Engineer: The target is an HMA2 domain-containing protein from Helicobacter: MKQITKEDIKNYKITSDDLRFISKYFSIIHHSKGRIRLRVSLSLKGAISDSQINIDSILETIKSIPAILEFKFNKLIGSITILYDNNILHSNFWDEWINGENLEKIADIINEFKKEI

The starting nanobody, numbered sequentially: QVQLQESGGGLVQAGGSLRLSCAASGSSISNINVGWYRQAPGKQRELVAHSLNKGKTDYADSVKGRFTISRDNAKNTVYLQMNSLKPEDTAVYYCNAELYRDGGEIYLYWGQGTQVTVSS

Predicted structure:
């Protein structure tokens, strides 16, 4: 059984290519301050197997961000609900990421949070 | 309260087509996310296709290019057009509605299902 450790998270550098991949296969269902709901494309599993993207490392890195208060995946309907502290992580972080905008800035923000682990 | 009723299932030979219908009541489908799921014997229920309230659609890889989800808002009905059917498409097909509220609640509504059997 593979486990992702704190050291694995610290060593994994999120890139803009990682974020662009995510933006192609995740879409916003609903977004209010402090709460975002994403739909995971049904094509994601096939796309991961055809790519070099380490989806597990990306997801565990996101979950490790201090501003992330809750991360729930509903496997049946393919949705993710994320509760976050909008005072620490502004809502446009998600909007820009999922729209494929400013991905180098978004990656820098995520990688800076990893240094606090 | 959303109520969903599926119809249009049946027995069909491989390569054939069926159109499933899901009549909704209690809420307009124009304001909700809808989808089709299927459950084969001995397997877990899986998402086949979904349509978001703004019209964006997505499909499981196994049905992409063969199945089409659509809506008729005037009839408050969701459809699944299934073409080029294969024996592995045999399952009970369920219509689903998803309501998301600002308070964080997710409400899932299911129909009773309609059997699709594809013979070789």
């Amino acid at each position: 059984m593979k486990q992702i450790t704190k050291e694995d998270i610290k060593n994994y550098k999120i890139t803009s290519d990682d974020l662009r991949f995510i933006s192609k296969y995740f879409s916003i269902i609903h977004h209010s301050k402090g709460r975002i709901r994403l739909r995971v494309s049904l094509s994601l599993k096939g796309a991961i197997s055809d790519s070099q993207i380490n989806i597990d490392s990306i997801l565990e890195t996101i979950k490790s961000i201090p501003a992330i208060l809750e991360f729930k995946f509903n496997k049946l309907i393919g949705s993710i609900t994320i509760l976050y502290d909008n005072n620490i992580l502004h809502s446009n972080f998600w909007d820009e990421w999922i729209n494929g905008e400013n991905l180098e800035k978004i990656a820098d923000i995520i990688n800076e949070f990893k240094k606090e682990i | 309260q959303v109520q969903l009723q599926e119809s249009g299932g049946g027995l069909v030979q491989a390569g054939g087509s069926l159109r499933l219908s899901c009549a909704a009541s209690g809420s307009s489908i124009s304001n909700i996310n809808v989808g089709w799921y299927r459950q084969a014997p001995g397997k877990q229920r899986e998402l086949v296709a979904h349509s978001l309230n703004k019209g964006k659609t997505d499909y499981a890889d196994s049905v992409k290019g063969r199945f089409t989800i659509s809506r008729d808002n005037a009839k408050n009905t969701v459809y699944l057009q299934m073409n080029s059917l294969k024996p592995e498409d045999t399952a009970v097909y369920y219509c689903n509605a998803e309501l998301y509220r600002d308070g964080g609640e997710i409400y899932l509504y299911w129909g009773q299902g309609t059997q699709v059997t594809v013979s070789s």

Analyst: All structures and binding effects here are computed, not measured.

Engineer: Give a verdict on I to L at binder position 32: tighter, looser, or the same predicted binding?

Analyst: Tighter, so this mutant becomes the parent. Neither side chain at this CDR1 position holds a steady target contact, so contacts don't explain the gain.

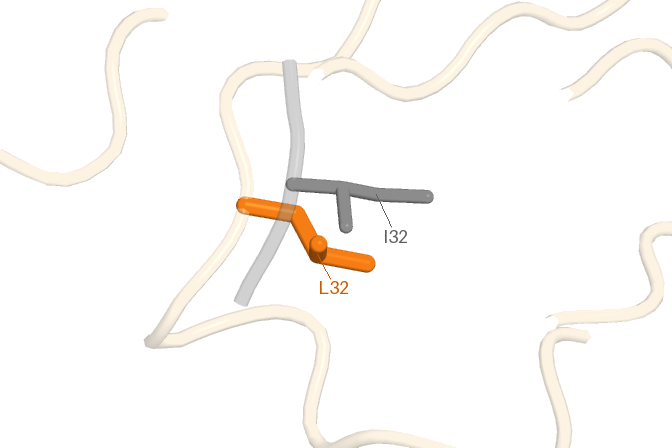
I to L at 32, with no target residue near enough to draw; throughout, old side chains are gray, new ones orange and target residues blue. These views use one predicted model apiece and draw its polar contacts as dashes; only those that persist from model to model count as bonds in the text.

Engineer: Tell me whether K to G at 56, E to G at 98 and L to Y at 108 affect binding.

Analyst: They seem to: predicted binding weakens sharply, with no reliable pose. In the parent, K56 hydrogen-bonds to target S27, E98 forms a salt bridge with target R39, and L108 rests against target I77. Any of these could matter.

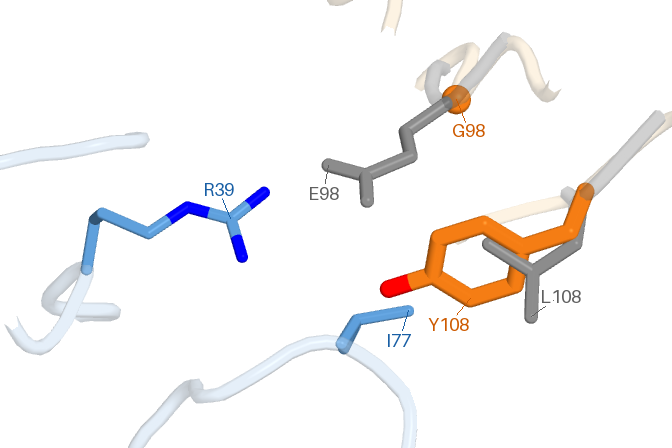
L to Y at 108 and E to G at 98, overlaid on the parent's pose, with target R39 and I77.

Engineer: Explain what G to A at 103 does.

Analyst: It leaves predicted binding about unchanged, so the parent stays. Either residue at this CDR3 position only grazes target R35, and the added methyl seems to offer little.

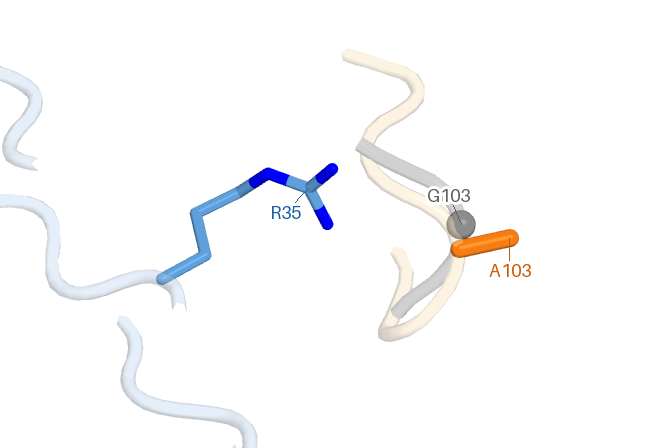
G to A at 103, beside target R35.

Engineer: Does Y to V at 100 improve recognition of the target?

Analyst: No, predicted recognition worsens greatly, and the placement becomes uncertain. CDR3's Y100 lies against target I29, H30 and R37. Valine is probably too short to replace that broad ring.

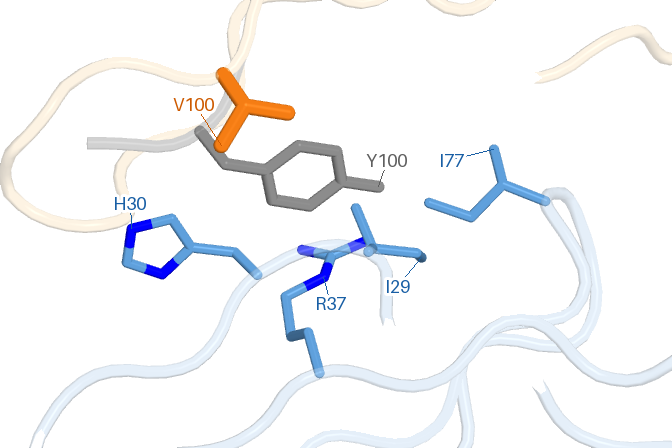
Y to V at 100, with target I29, H30, R37 and I77.

Engineer: Classify binding with D to Q at 58, I to Y at 106 and L to K at 108: increased, decreased or unchanged?

Analyst: Greatly decreased in the prediction, with no dependable pose. The parent's D58, in CDR2, hydrogen-bonds to target S41 and the L42 backbone, while I106 and L108 cover target R37 and I77. Polar and greasy contacts change together, so blame can't be assigned.

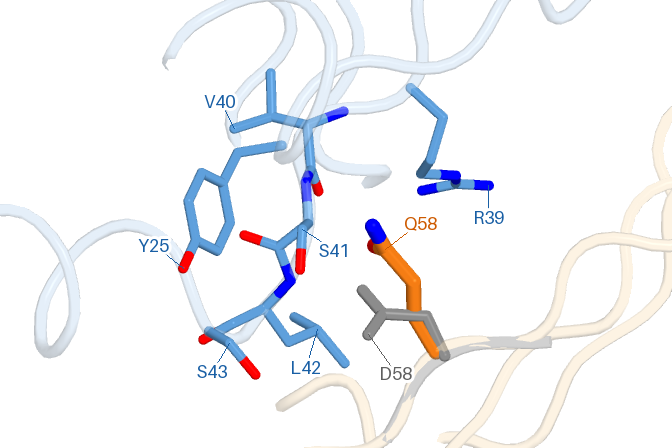
D to Q at 58, overlaid on the parent's pose, near target R39, S41 and L42.

Engineer: Your verdict on G to P at 104?

Analyst: Tighter, as modelled, and it is the new parent. The backbone hydrogen bond to target R37 persists, and neighboring G103 gains one to target R35. Proline may stiffen CDR3 in a shape that suits this target strand.

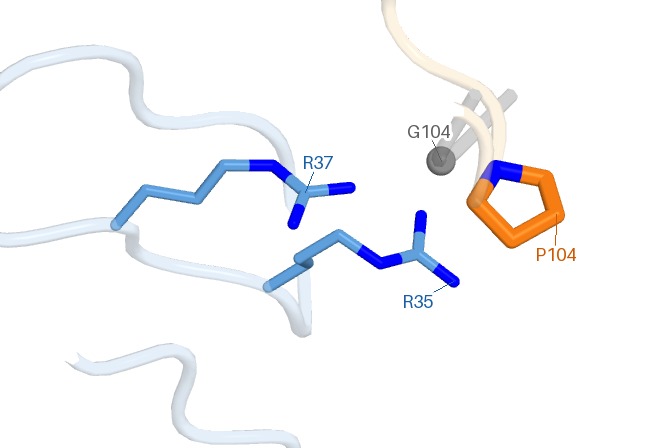
G to P at 104, with target R35 and R37.

Engineer: Do E to D at 105, I to P at 106 and Y to E at 107 affect binding?

Analyst: They seem to: predicted binding weakens drastically, and no convincing pose emerges. In the parent, I106 leans on target R37, E105 skims it, and Y107 has no steady contact. These modest contacts don't identify a cause.

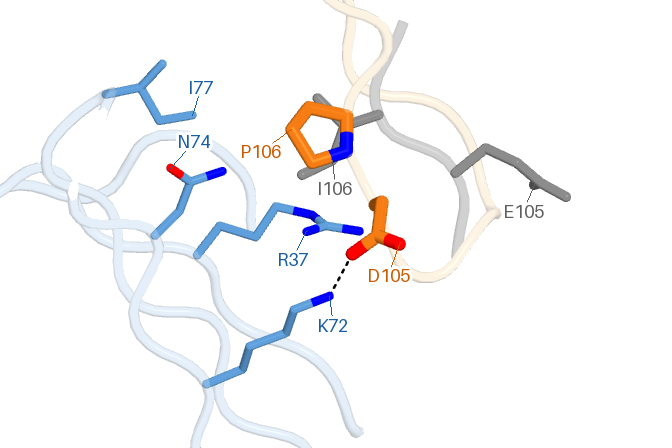
I to P at 106 and E to D at 105, with target R37, K72, N74 and I77.

Engineer: What does L to D at 52 do, together with I to P at 106 and Y to E at 107?

Analyst: The combination enhances predicted binding and becomes the parent. D52 gives up leucine's faint contacts, P106 only brushes target R37 and I77, and E107 makes no steady contact. The salt bridge to target R39 passes from binder E98 to D58, which may help. Evidently P106 and E107 are tolerated in this setting.

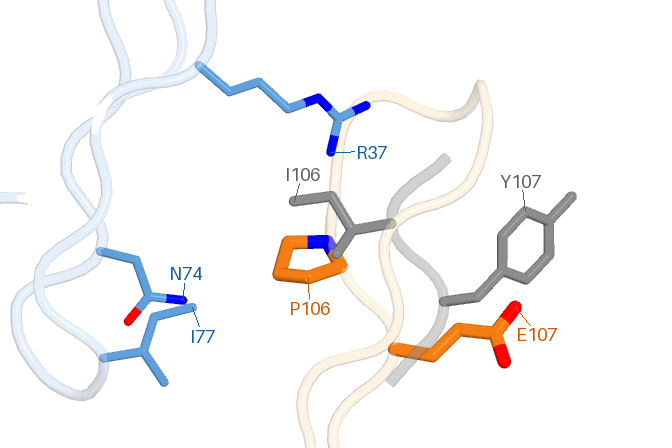
I to P at 106 and Y to E at 107, with target R37, N74 and I77.

Engineer: Do K to Y at 56, D to R at 102 and L to E at 108 improve recognition?

Analyst: No, predicted recognition is far poorer, with no trustworthy pose. The parent's K56 hardly reaches target S27, but D102's backbone bonds to target R35 and L108 meets target I77. Arginine beside arginine, or a charge against isoleucine, could each be costly.

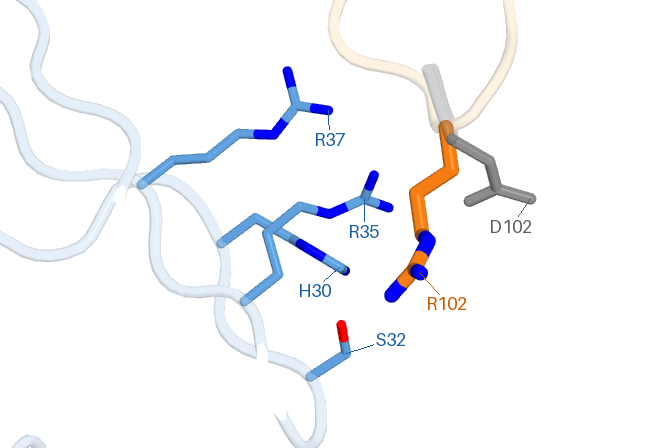
D to R at 102, overlaid on the parent's pose, with target H30, S32, R35 and R37.

Engineer: Classify Y to W at 59, Y to F at 100 and L to I at 108.

Analyst: Predicted binding is greatly decreased. W59 remains peripheral, F100 keeps target I29 but trades R37 for H30, and I108 loses target I77. Binder K64 also loses its hydrogen bond to target S43. Even conservative swaps can together disturb the fit.

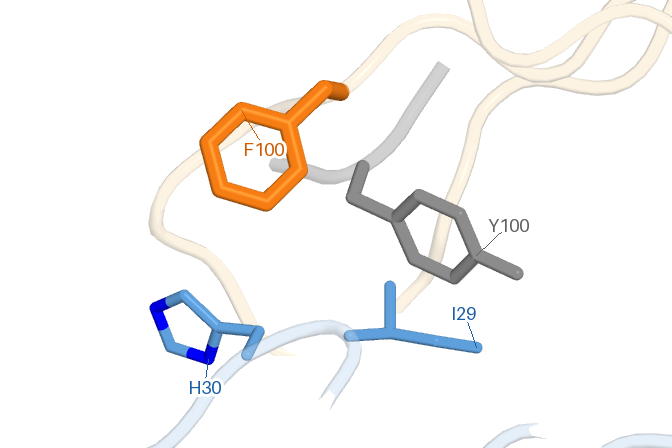
Y to F at 100, with the parent overlaid on the new pose, beside target I29 and H30.

Engineer: L to N at 108 alone: tighter, looser or the same?

Analyst: Looser, by prediction. Asparagine scarcely touches target I77, and binder D102 and G103 lose backbone bonds to target R35 and R37. Leucine's hydrophobic contact probably helps seat the whole loop.

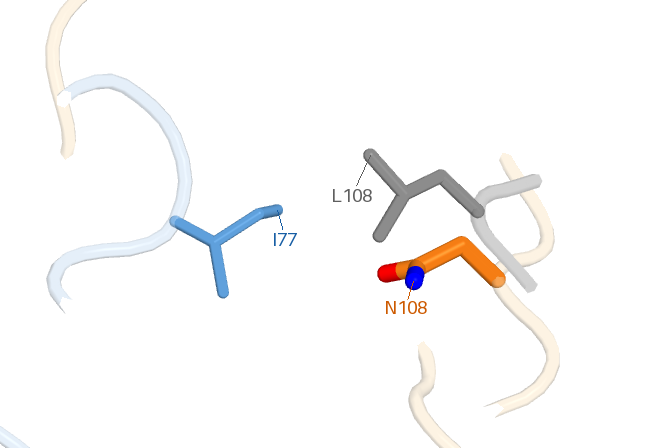
L to N at 108, beside target I77.

Engineer: Tell me whether D to N at 58 matters.

Analyst: It seems to: predicted binding weakens severely. Asparagine still sits against target L42, but loses the salt bridge to R39 and the hydrogen bonds to S41 and the L42 backbone. Binder E98 pairs with R39 instead, without rescuing it. With size nearly unchanged, the carboxylate appears to be what counts.

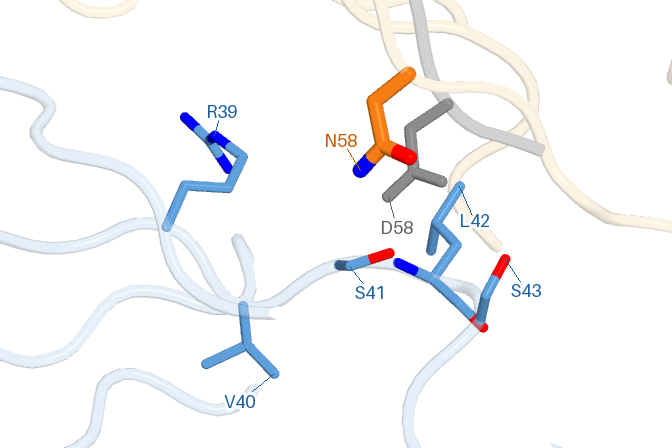
D to N at 58, with target R39, S41 and L42.

Engineer: Explain the effect of D to T at 58, Y to F at 100 and L to I at 108.

Analyst: They badly impair predicted binding, leaving the pose unresolved. Threonine can't form D58's salt bridge with target R39. However, the other mutations, facing target I29 and I77, also appeared in an earlier weak mutant and may contribute.

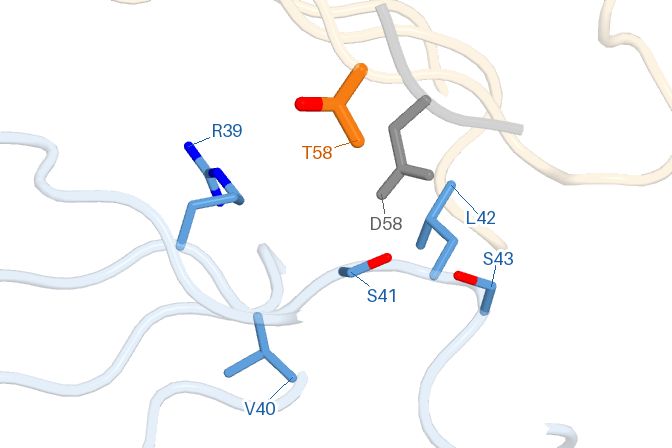
D to T at 58, with target R39, S41 and L42.

Engineer: Is recognition better with N to D at 33, K to Y at 56 and P to E at 104?

Analyst: No, it is predicted to be much worse. CDR1's D33 gains a salt bridge to target R39, Y56 grazes target S41, and E104's backbone bonds to target R37. But D58 loses R39, and D102 its backbone bond to target R35. A new salt bridge may merely displace a more useful one.

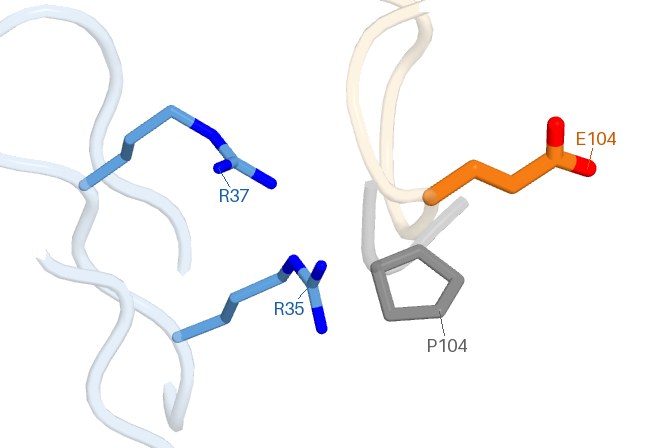
P to E at 104, with target R35 and R37.

Engineer: Classify D to L at 52, N to S at 53 and P to E at 104.

Analyst: Predicted binding is decreased. L52 regains its light touch on target S27, I28 and R39, S53 makes no steady contact, and E104's backbone bonds to target R37. Target R39 switches from D58 back to E98. Losing that pairing or proline's stiffness could be responsible.

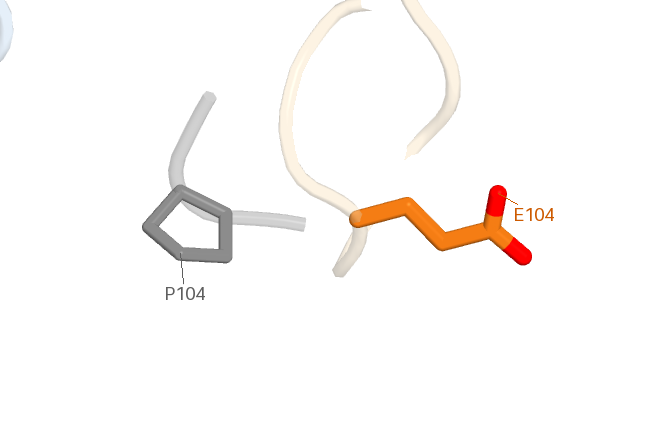
P to E at 104, with the parent overlaid on the new pose and no target residue near enough to draw.

Engineer: Your verdict on D to G at 58, Y to N at 59 and E to D at 105?

Analyst: Far looser in the model, with no settled pose. The parent's Y59 is marginal, while E105 pairs with target K72. Glycine removes the side chain that engages target R39, S41 and L42, making it the likeliest cause given the asparagine result.

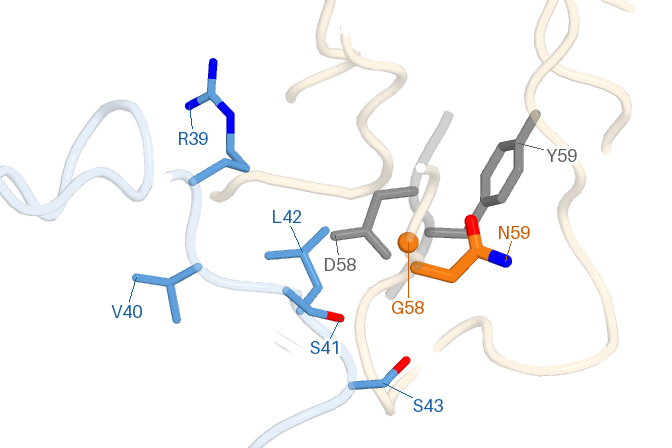
D to G at 58 and Y to N at 59, with target R39, S41, L42 and S43.

Engineer: Does H to P at 50 affect binding?

Analyst: It seems to: predicted binding weakens. CDR2's H50 lies against target R39 and hydrogen-bonds to it, whereas proline contacts target L42 instead. The D58 salt bridge and L108's contact with target I77 also disappear. Histidine may position R39 for D58, though proline could also distort the binder's strand.

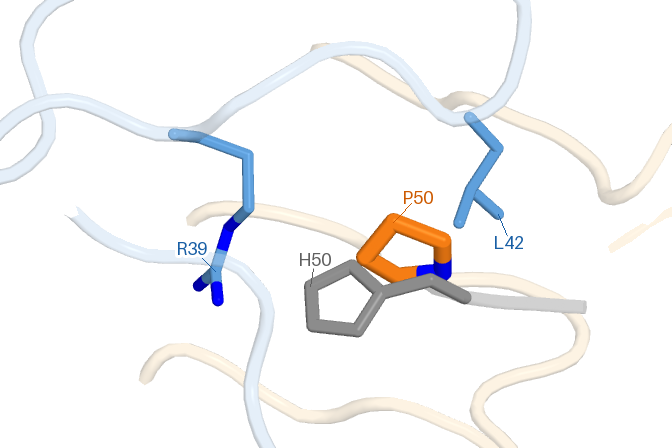
H to P at 50, with target R39 and L42.

Engineer: What do N to G at 33, N to P at 53 and E to D at 105 do?

Analyst: They enhance predicted binding, and this mutant becomes the parent. G33 and P53 make no steady contact. D105 keeps the salt bridge to target K72 and adds a backbone bond to R37. Binder D102 gains target H30 and S32, although Y100 leaves R37. D105 also appeared in much weaker mutants, so the credit belongs to the combination.

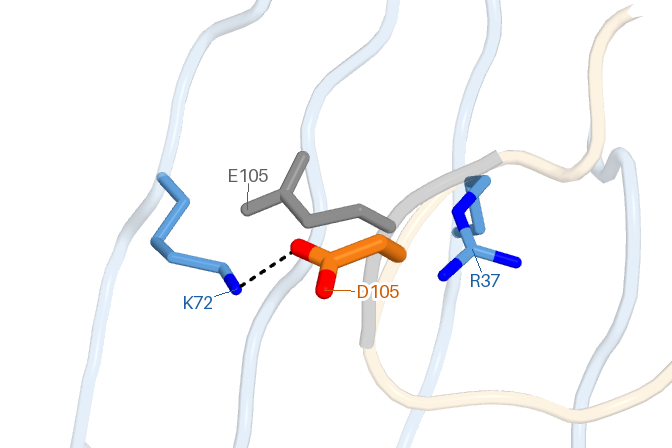
E to D at 105, with target R37 and K72.

Engineer: Which design is best overall?

Analyst: That last mutant, predicted to bind far better than the start, with a confidently modelled interface. It carries L32, G33, D52, P53, P104, D105, P106 and E107: QVQLQESGGGLVQAGGSLRLSCAASGSSISNLGVGWYRQAPGKQRELVAHSDPKGKTDYADSVKGRFTISRDNAKNTVYLQMNSLKPEDTAVYYCNAELYRDGPDPELYWGQGTQVTVSS

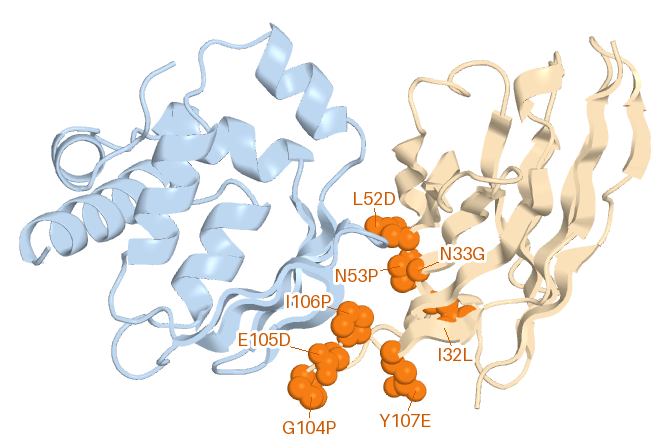
The final complex, target pale blue and binder pale orange, with side chains that differ from the start as orange spheres.

Engineer: What does this target want from a binder?

Analyst: The predictions favor aspartate at 58, engaging target R39, S41 and L42, with H50 alongside. They favor a large ring, tyrosine, at 100 over target I29, and leucine at 108 against target I77. Framework Y37 and W110 cover target L76, and L47 meets target L42, though these were never varied.

In CDR3, they favor proline at 104, backbone bonds to target R35 and R37, and acidic residues at 102 and 105 facing target R35 and K72, although the acids' benefit isn't isolated.

They argue against removing the charge at 58, shrinking 100, making 108 polar or putting proline at 50. An added salt bridge is no assured gain, particularly if it draws target R39 away from D58.